# Changing an antibody Fv against pseudouridine synthase

The target was a gammaproteobacterial pseudouridine synthase, possibly just one domain of it: MSDDSRQVHRVADSLLNIEIELRRLELWQEDRPAPEAFQSTQPFCIDTMTFPQWLQFVFLERMAMMVEAGEPLPSISGIAPMVEEHFRGLPQSGRQLQAALEEMDRLLTGEGQ

The starting binder was an antibody Fv: VH: EVQLVESGGGLVQPGGSLRLSCAASGFTFSDYVMHWVRQAPGKGLEWVASIYPYDGSAYYADSVKGRFTISADTSKNTAYLQMNSLRAEDTAVYYCARSRLFSIAYWGQGTLVTVSS VL: DIQMTQSPSSLSASVGDRVTITCRASQRNMSILGLAWYQQKPGKAPKLLIYSASKLQSGVPSRFSGSRSGTDFTLTISSLQPEDFATYYCQQRQQNAPLTFGQGTKVEIK

Folding the sequences together gives this model.
């Protein structure tokens, strides 16, 4: 069994980077989605939120809480492809955000050991 | 209880060297980022260097890059700051500090380094 | 290079006063998760008060609070006590461990 505490500092650094990129891309919003949006049963809350909203209000919040509490990190994947899809066809580059989420996907799946 | 104890400070002439030590206890040493933060007399806090003991990655403030080296010995639960080519502006109390994750929750008591002729 | 500018550099206030210290970031695209406030009394190491911009560290009195508005990060002491005489520092953290501290705010009790 891997010692999850040994990777937690890289996960924490990645959370900071994801927030920084969301703010740089002007995708960080001050107003929280309505409580009903958080009741989705779909992956990434795709029926009730945009992907940047899911990153900010679901993923970052949950991960920061788990990391601060010292709880085991969840296994989750497929985050980076969702960013790539969000920026498809847009003039704004999401490349740095995508790179941050590729690193997060790697950390959370154990790939790149 | 988490404890951080610095040692190795003292008086040194410009151009000299010192090695600071930070003996850590009360936690799994390799699991946490360790920092050195300094404070010149009457001045504010200045970050100096950090190390991730698990993989040995080290980061430095521009003001010390090339002159200072941070290291860690996980078998001794000790972080080190090797300070070479010391200058008068390096005079400060040097604190050893440990992040939990995003912030510094634990600080040592500090060790004074004086660089003077 | 990211700078954190604190204001005021010093202040005097009476016991019971509401005190506000502001730290302004030189860049608006900084993580709030990496924002912290520290208290330092003379001859002592700094003590963490607030982490992640607004979360109260365990053991810190509830009269301390932190908030954010735009690039301004604020520490508030709702009712100043004699033991709050100290210097206060804001701090931000970036990925890969760079830390930047504000220059400090000295709080003096009249």
């Amino acid at each position: 069994m891997s010692d999850d505490s040994r990777q937690v500092h890289r996960v924490a650094d990645s959370l900071l980077n994801i927030e920084i990129e969301l703010r740089r891309l002007e995708l960080w919003q001050e107003d929280r989605p309505a409580p009903e949006a958080f009741q989705s049963t779909q992956p990434f809350c795709i029926d009730t939120m945009t992907f940047p909203q899911w990153l900010q209000f679901v993923f970052l919040e949950r991960m920061a809480m788990m990391v601060e509490a010292g709880e085991p990190l969840p296994s989750i994947s497929g985050i980076a492809p969702m960013v790539e899809e969000h920026f498809r066809g847009l003039p704004q580059s999401g490349r740095q955000l995508q790179a941050a989420l590729e690193e997060m996907d790697r950390l959370l799946t154990g790939e790149g050991q | 209880e988490v404890q951080l104890v610095e040692s190795g400070g003292g008086l040194v002439q410009p151009g000299g060297s010192l090695r600071l030590s930070c003996a850590a206890s009360g936690f799994t040493f390799s699991d946490y980022v360790m920092h050195w933060v300094r404070q010149a007399p009457g001045k504010g806090l200045e970050w100096v260097a950090s190390i991730y003991p698990y993989d040995g990655s080290a980061y430095y403030a521009d003001s010390v890059k090339g002159r200072f080296t941070i290291s860690a010995d996980t078998s001794k639960n000790t972080a080190y700051l090797q300070m070479n080519s010391l200058r008068a502006e390096d005079t400060a109390v040097y604190y050893c500090a440990r992040s939990r994750l995003f912030s510094i929750a634990y600080w040592g008591q500090g060790t004074l380094v004086t660089v003077s002729s | 290079d990211i700078q954190m500018t604190q204001s005021p550099s010093s202040l005097s206030a009476s016991v019971g006063d509401r005190v506000t210290i502001t730290c302004r970031a030189s860049q608006r695209n900084m993580s709030i998760l990496g924002l912290a406030w520290y208290q330092q009394k003379p001859g002592k190491a700094p003590k963490l008060l607030i982490y992640s911009a607004s979360k109260l560290q365990s053991g810190v009195p509830s009269r301390f609070s932190g908030s954010r508005s735009g690039t301004d990060f604020t520490l508030t002491i709702s009712s100043l006590q004699p033991e709050d005489f100290a210097t206060y520092y804001c701090q931000q953290r970036q990925q890969n461990a760079p830390l930047t501290f504000g220059q400090g705010t000295k709080v003096e009790i009249k």

Binder residues carry the prefix H: (heavy chain) or L: (light chain), and target residues carry none. Numbering is sequential along each chain. All structures and changes in binding were computed, not measured.

The site was largely helical. CDR-H1 and CDR-H2 met its polar end, from Ser5 to Asp13, while CDR-H3 lay against Val8, Ala12, Leu16, Val67 and Glu68. CDR-L3 reached Asp13, Leu16 and Asn17, and CDR-L1 extended to Glu19, Arg23 and Arg24. Each design was made from, and compared with, the best so far, called the template.

## H:Y59F

H:Y59F yielded a binder predicted to grip the target about as firmly as the template. H:Tyr59, in CDR-H2, only grazed Arg10, and phenylalanine made no lasting contact. The hydroxyl apparently contributed little, and the change was not kept.

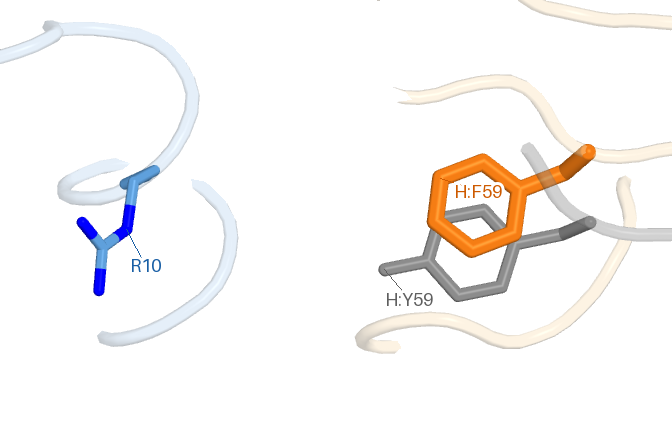
H:Y59F near Arg10, with the old side chain gray, the new one orange and target residues blue. Each close-up shows one of several predicted models, with close polar atoms joined by dashes; some don't hold up in repeat predictions, and the text doesn't count them.

## H:L101I

H:L101I outperformed the template in the prediction and was carried forward. In CDR-H3, leucine had rested against Val8 and Val67, and isoleucine kept the Val67 contact. The contacts did not explain the gain, although a β-branched side chain may have steadied the loop.

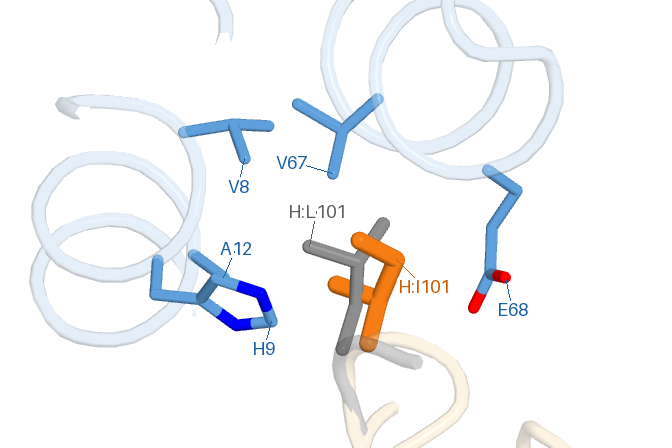
H:L101I with Val8, His9, Ala12, Val67 and Glu68.

## H:S30L

With H:S30L in the sequence, predicted affinity was essentially unchanged. The CDR-H1 serine had no persistent partner, whereas leucine lay against Arg6. This added contact was probably too exposed to matter, and the template was retained.

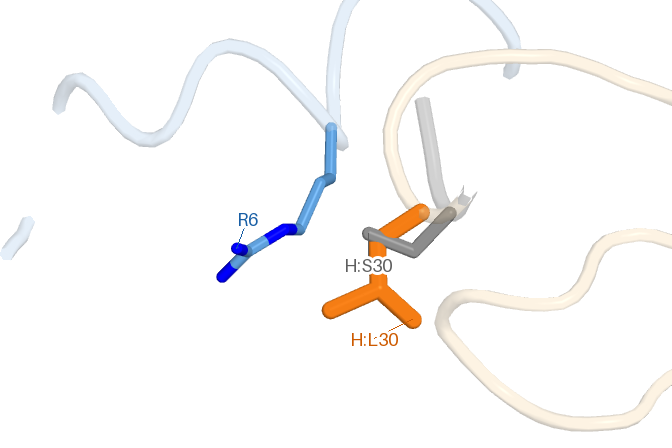
H:S30L beside Arg6.

## H:R100K

Against the template, H:R100K was predicted to bind about equally well and was not adopted. H:Arg100, in CDR-H3, formed a salt bridge with Glu68. Lysine preserved the positive charge but scarcely reached the glutamate, suggesting that close pairing was dispensable.

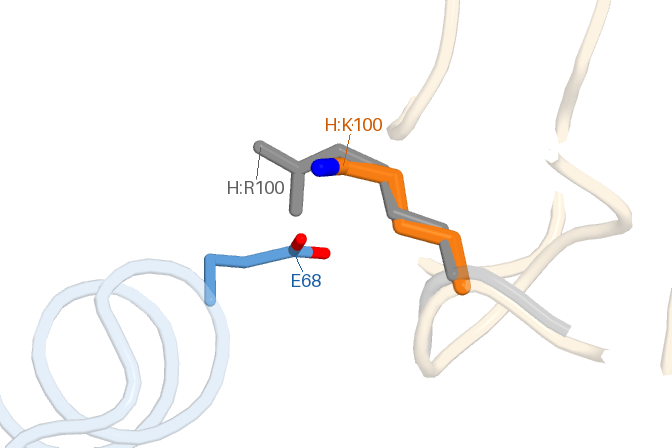
H:R100K beside Glu68.

## H:R100N

H:R100N gave a binder expected to hold the target much as the template did, so arginine stayed. Asparagine lost the charge and any stable target contact, while H:Tyr59 gained a hydrogen bond to Arg10. Exposed salt bridges often add little, because water solvates the separated charges well.

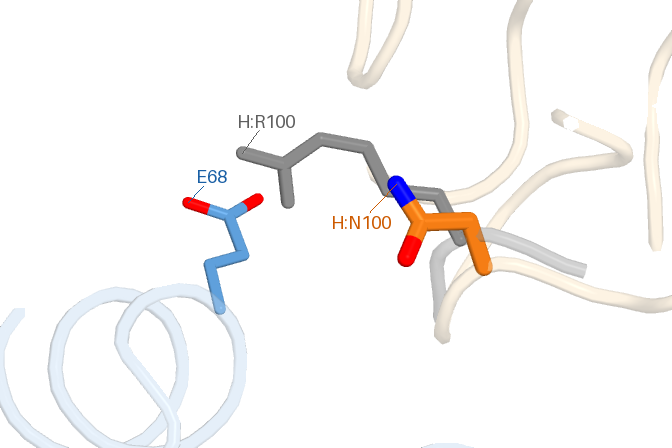
H:R100N near Glu68.

## L:N96R

L:N96R surpassed the template in modelled binding and replaced it. The CDR-L3 asparagine had only brushed Asp13, but arginine lay against it and formed a salt bridge. Its length and charge probably outweighed the hydrogen bonds lost from H:Tyr52 to Asp13 and from L:Gln95 to Asn17.

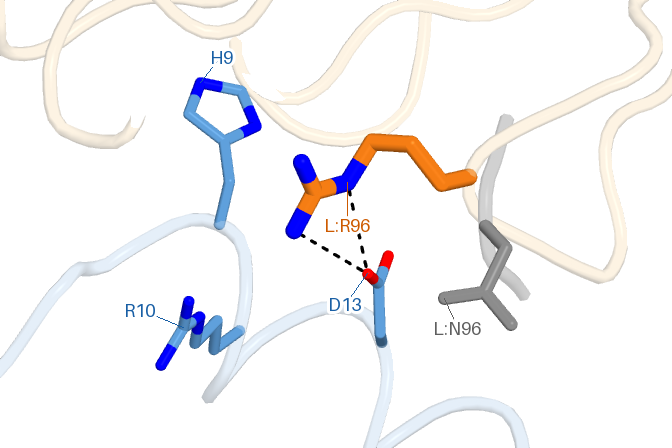
L:N96R with His9, Arg10 and Asp13.

## H:F102P

Once H:F102P was introduced, predicted affinity fell sharply, and the change was discarded. The CDR-H3 phenylalanine had nestled among Ala12, Leu16, Val67 and Glu68. No reliable pose emerged with proline, which removed the aromatic ring and may also have distorted the loop.

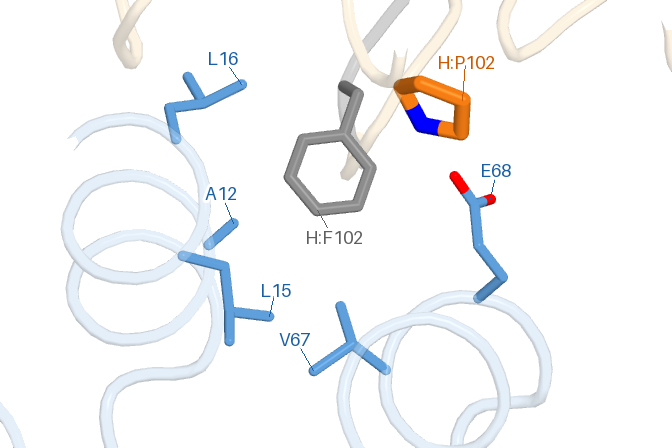
H:F102P superimposed on the template's pose, with Ala12, Leu15, Leu16, Val67 and Glu68.

## H:D31S

H:D31S was predicted to bind about as well as the template, which remained in place. The CDR-H1 aspartate lay at the fringe of Val8 and His9. Serine hydrogen-bonded to His9 through its backbone, an interaction that requires no particular side chain.

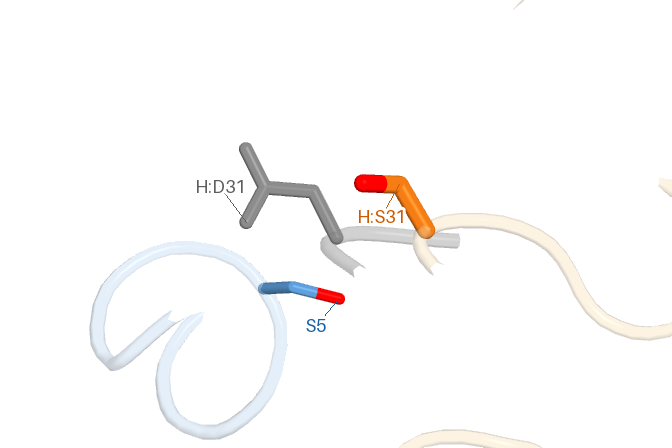
H:D31S near Ser5.

## L:R96H

L:R96H produced a binder predicted to grip far less firmly than the template, and it was rejected. Histidine still touched Asp13, but offered a hydrogen bond in place of the salt bridge. Since histidine is mostly uncharged at neutral pH, this suggested that charge mattered here more than contact alone.

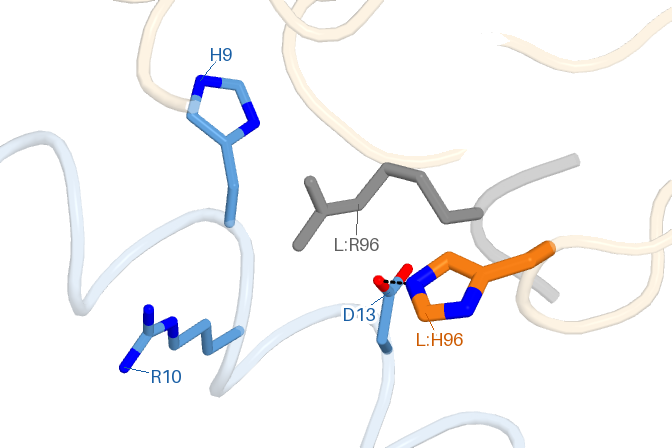
L:R96H with His9, Arg10 and Asp13.

## L:S31L

L:S31L fell far short of the template in the prediction and was dropped. The CDR-L1 serine fitted against Leu16 and Glu19 and hydrogen-bonded to the latter. Leucine touched Glu19 but lost that bond and the Leu16 contact. The pose shifted, probably to accommodate its bulk, and new CDR-H3 hydrogen bonds to Glu68 did not compensate.

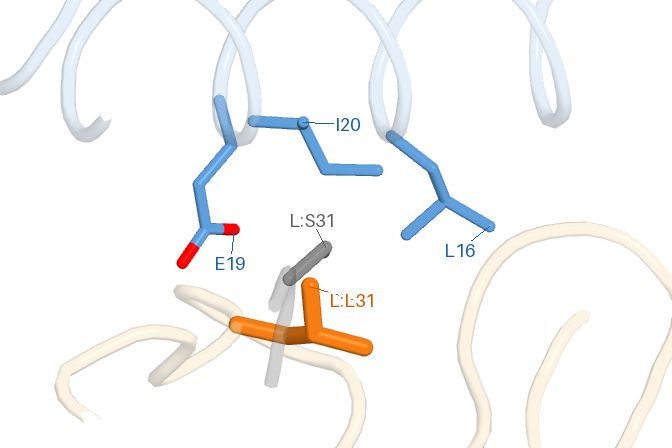
L:S31L with Leu16, Glu19 and Ile20.

## H:F102S

With H:F102S, computed affinity was lower, so phenylalanine was retained. Serine gave up the ring's contacts with Ala12, Leu16 and Val67 and only skimmed Glu68. The binder shifted, drawing L:Ser31 off Leu16 and L:Leu33 off Ala64. Together with the proline result, this implied that the ring anchored the interface.

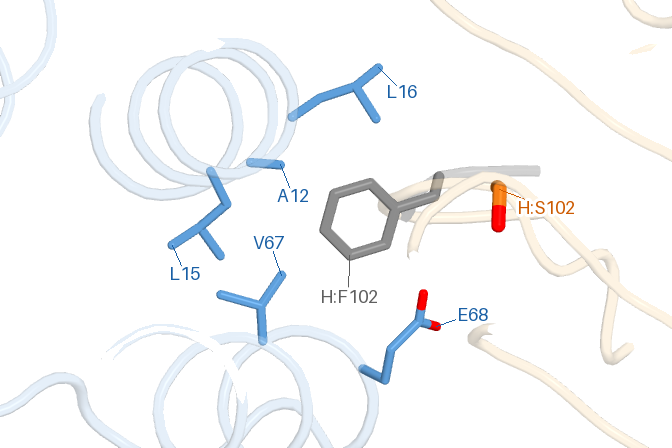
H:F102S with Ala12, Leu15, Leu16, Val67 and Glu68.

## L:S31E

Relative to the template, L:S31E was predicted to bind worse and was set aside. Glutamate lay against Glu19 and Ile20 in a shifted pose, without serine's hydrogen bond or Leu16 contact. A longer side chain that could not donate that bond, and shared the charge of Glu19, seemed poorly suited to this spot.

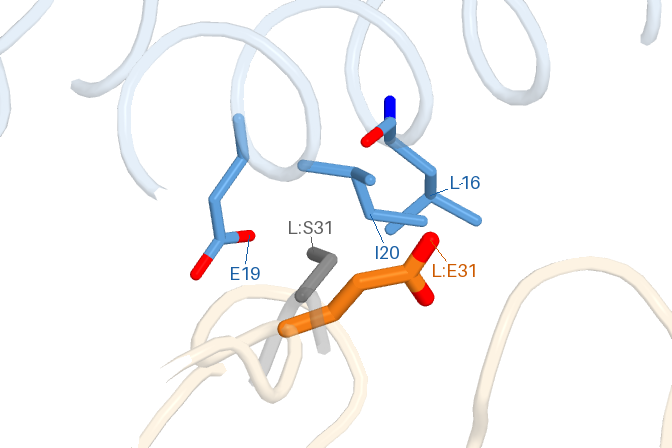
L:S31E with Leu16, Glu19 and Ile20.

## L:S31Y

L:S31Y yielded a binder with a much weaker predicted grip than the template, and serine stayed. Tyrosine rested on Ile20 instead of Leu16 and Glu19, the pose moved, and L:Asn29 left Arg23. A hydroxyl evidently could not stand in for serine's when carried on a large ring.

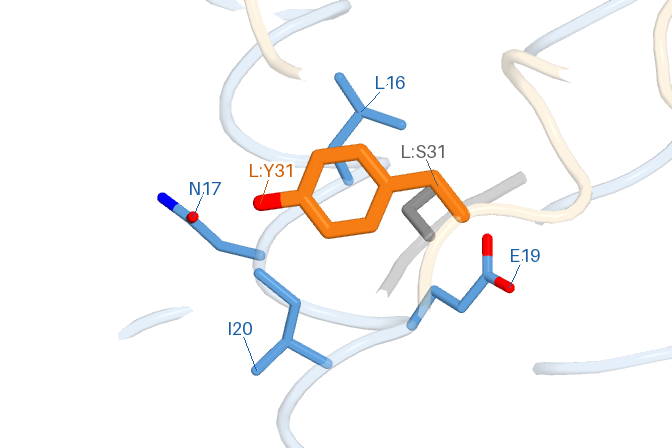
L:S31Y with Leu16, Asn17, Glu19 and Ile20.

## L:Q95M

L:Q95M greatly underperformed the template in modelled binding and was not kept. The CDR-L3 glutamine made only glancing contact with Leu16, yet the methionine design could not be placed on the target with confidence. So slight a contact did not explain the loss; the amide may have supported the loop itself.

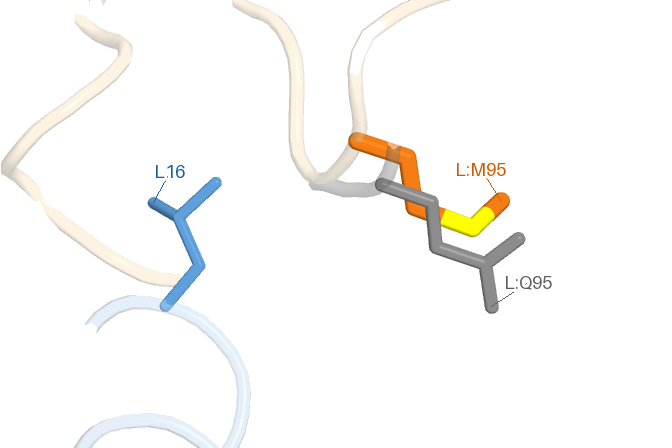
L:Q95M near Leu16.

## L:N29D

Once L:N29D was in place, predicted affinity rose, and this design became the template. The CDR-L1 asparagine had lain against Arg23, while aspartate contacted both Arg23 and Arg24. No salt bridge was modelled, but a negative charge of nearly the same shape plausibly complemented this basic patch.

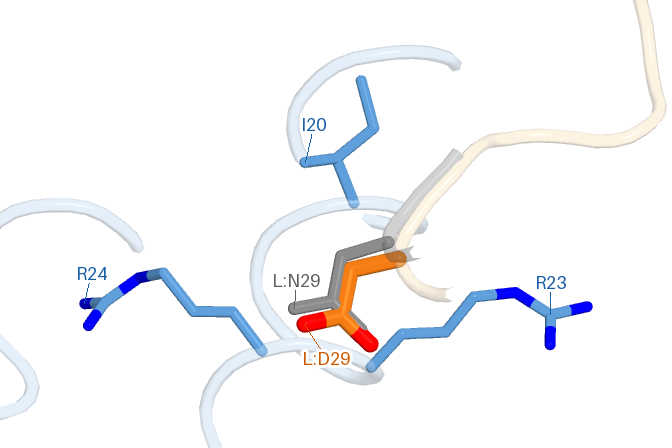
L:N29D with Ile20, Arg23 and Arg24.

## L:I32N

Compared with the template, L:I32N was predicted to bind better and was carried forward. The CDR-L1 isoleucine had engaged Glu19 through its backbone. Asparagine preserved that hydrogen bond and added one to Arg23, suggesting that an amide suited these charged surroundings better than a hydrocarbon.

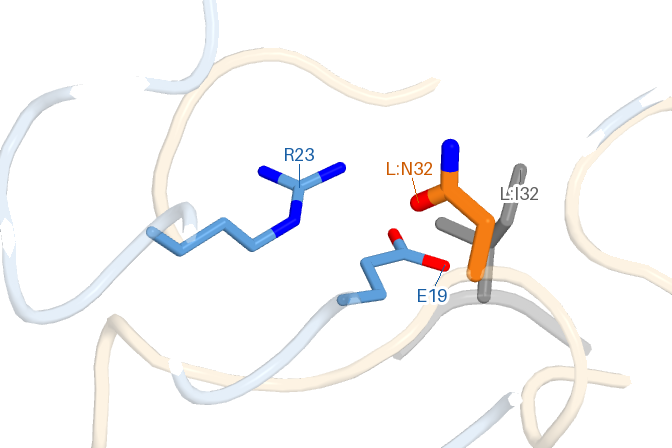
L:I32N with Glu19 and Arg23.

## H:R100G

H:R100G gave a binder expected to hold far less firmly than the template, so it was discarded. Glycine lost the Glu68 salt bridge and barely reached His9, while H:Tyr52 released Ser5 and L:Leu33 left Ala64. Lysine and asparagine had been tolerated without the bridge in an earlier template, so a more flexible CDR-H3 was the likelier cause.

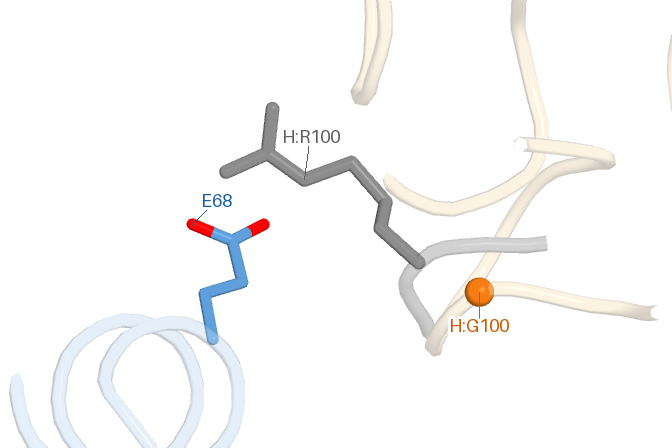
H:R100G near Glu68.

## L:S31G

L:S31G trailed the template in predicted binding and was not adopted. Glycine lost serine's hydrogen bond and snug fit, only grazing Glu19, Ile20 and Arg23. L:Leu33 gained a backbone hydrogen bond to Glu19, but L:Arg93 lost its salt bridge with Asp13. Small size alone was apparently insufficient.

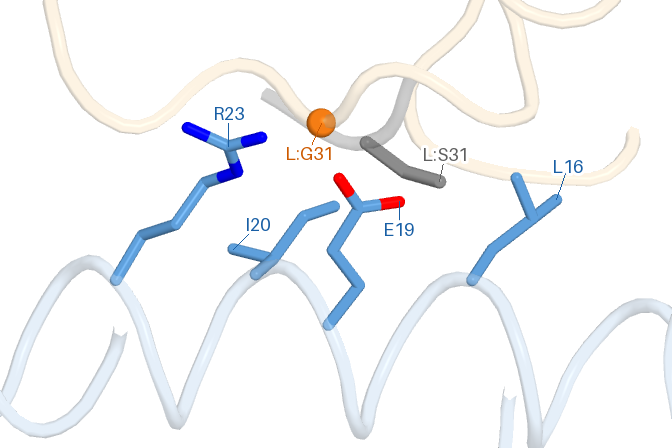
L:S31G with Leu16, Glu19, Ile20 and Arg23.

## The final design

The best design combined H:L101I with L:N29D/I32N/N96R. It had a confidently modelled interface and was predicted to bind far better than the starting Fv.

Its sequence was: VH: EVQLVESGGGLVQPGGSLRLSCAASGFTFSDYVMHWVRQAPGKGLEWVASIYPYDGSAYYADSVKGRFTISADTSKNTAYLQMNSLRAEDTAVYYCARSRIFSIAYWGQGTLVTVSS VL: DIQMTQSPSSLSASVGDRVTITCRASQRDMSNLGLAWYQQKPGKAPKLLIYSASKLQSGVPSRFSGSRSGTDFTLTISSLQPEDFATYYCQQRQQRAPLTFGQGTKVEIK

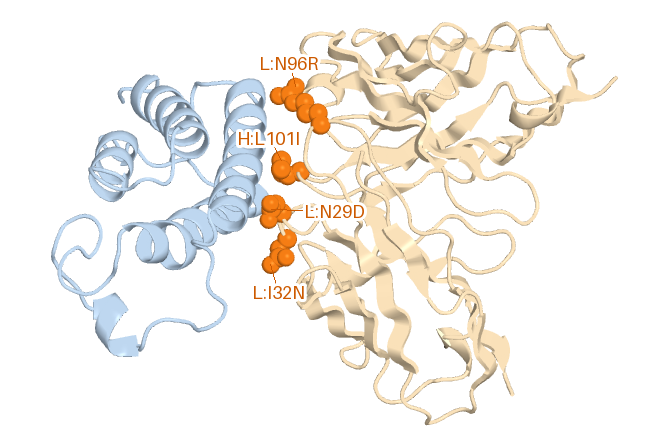
The final complex, with the target pale blue, the binder pale orange and the side chains that differ from the start as orange spheres.

## What the target asked of a binder

The predictions favored a hydrophobic anchor flanked by matched polar groups. H:Phe102 supplied an aromatic ring against Ala12, Leu16 and Val67, supported by H:Ile101 on Val67 and L:Leu33 on Leu15, Leu16 and Ala64. On one side, Asp13 paired with L:Arg93 and L:Arg96, with arginine preferred to asparagine or histidine at L:96. On the other, Glu19 favored a small hydrogen-bond donor at L:31, and the patch of Arg23 and Arg24 favored aspartate at L:29 and an amide at L:32.

The changes tried at H:30, H:31 and H:59 made little predicted difference. The models argued against proline or serine at H:102, larger side chains or glycine at L:31, glycine at H:100 and methionine at L:95. The last two suggested that a residue could matter to its loop even when its target contact seemed expendable.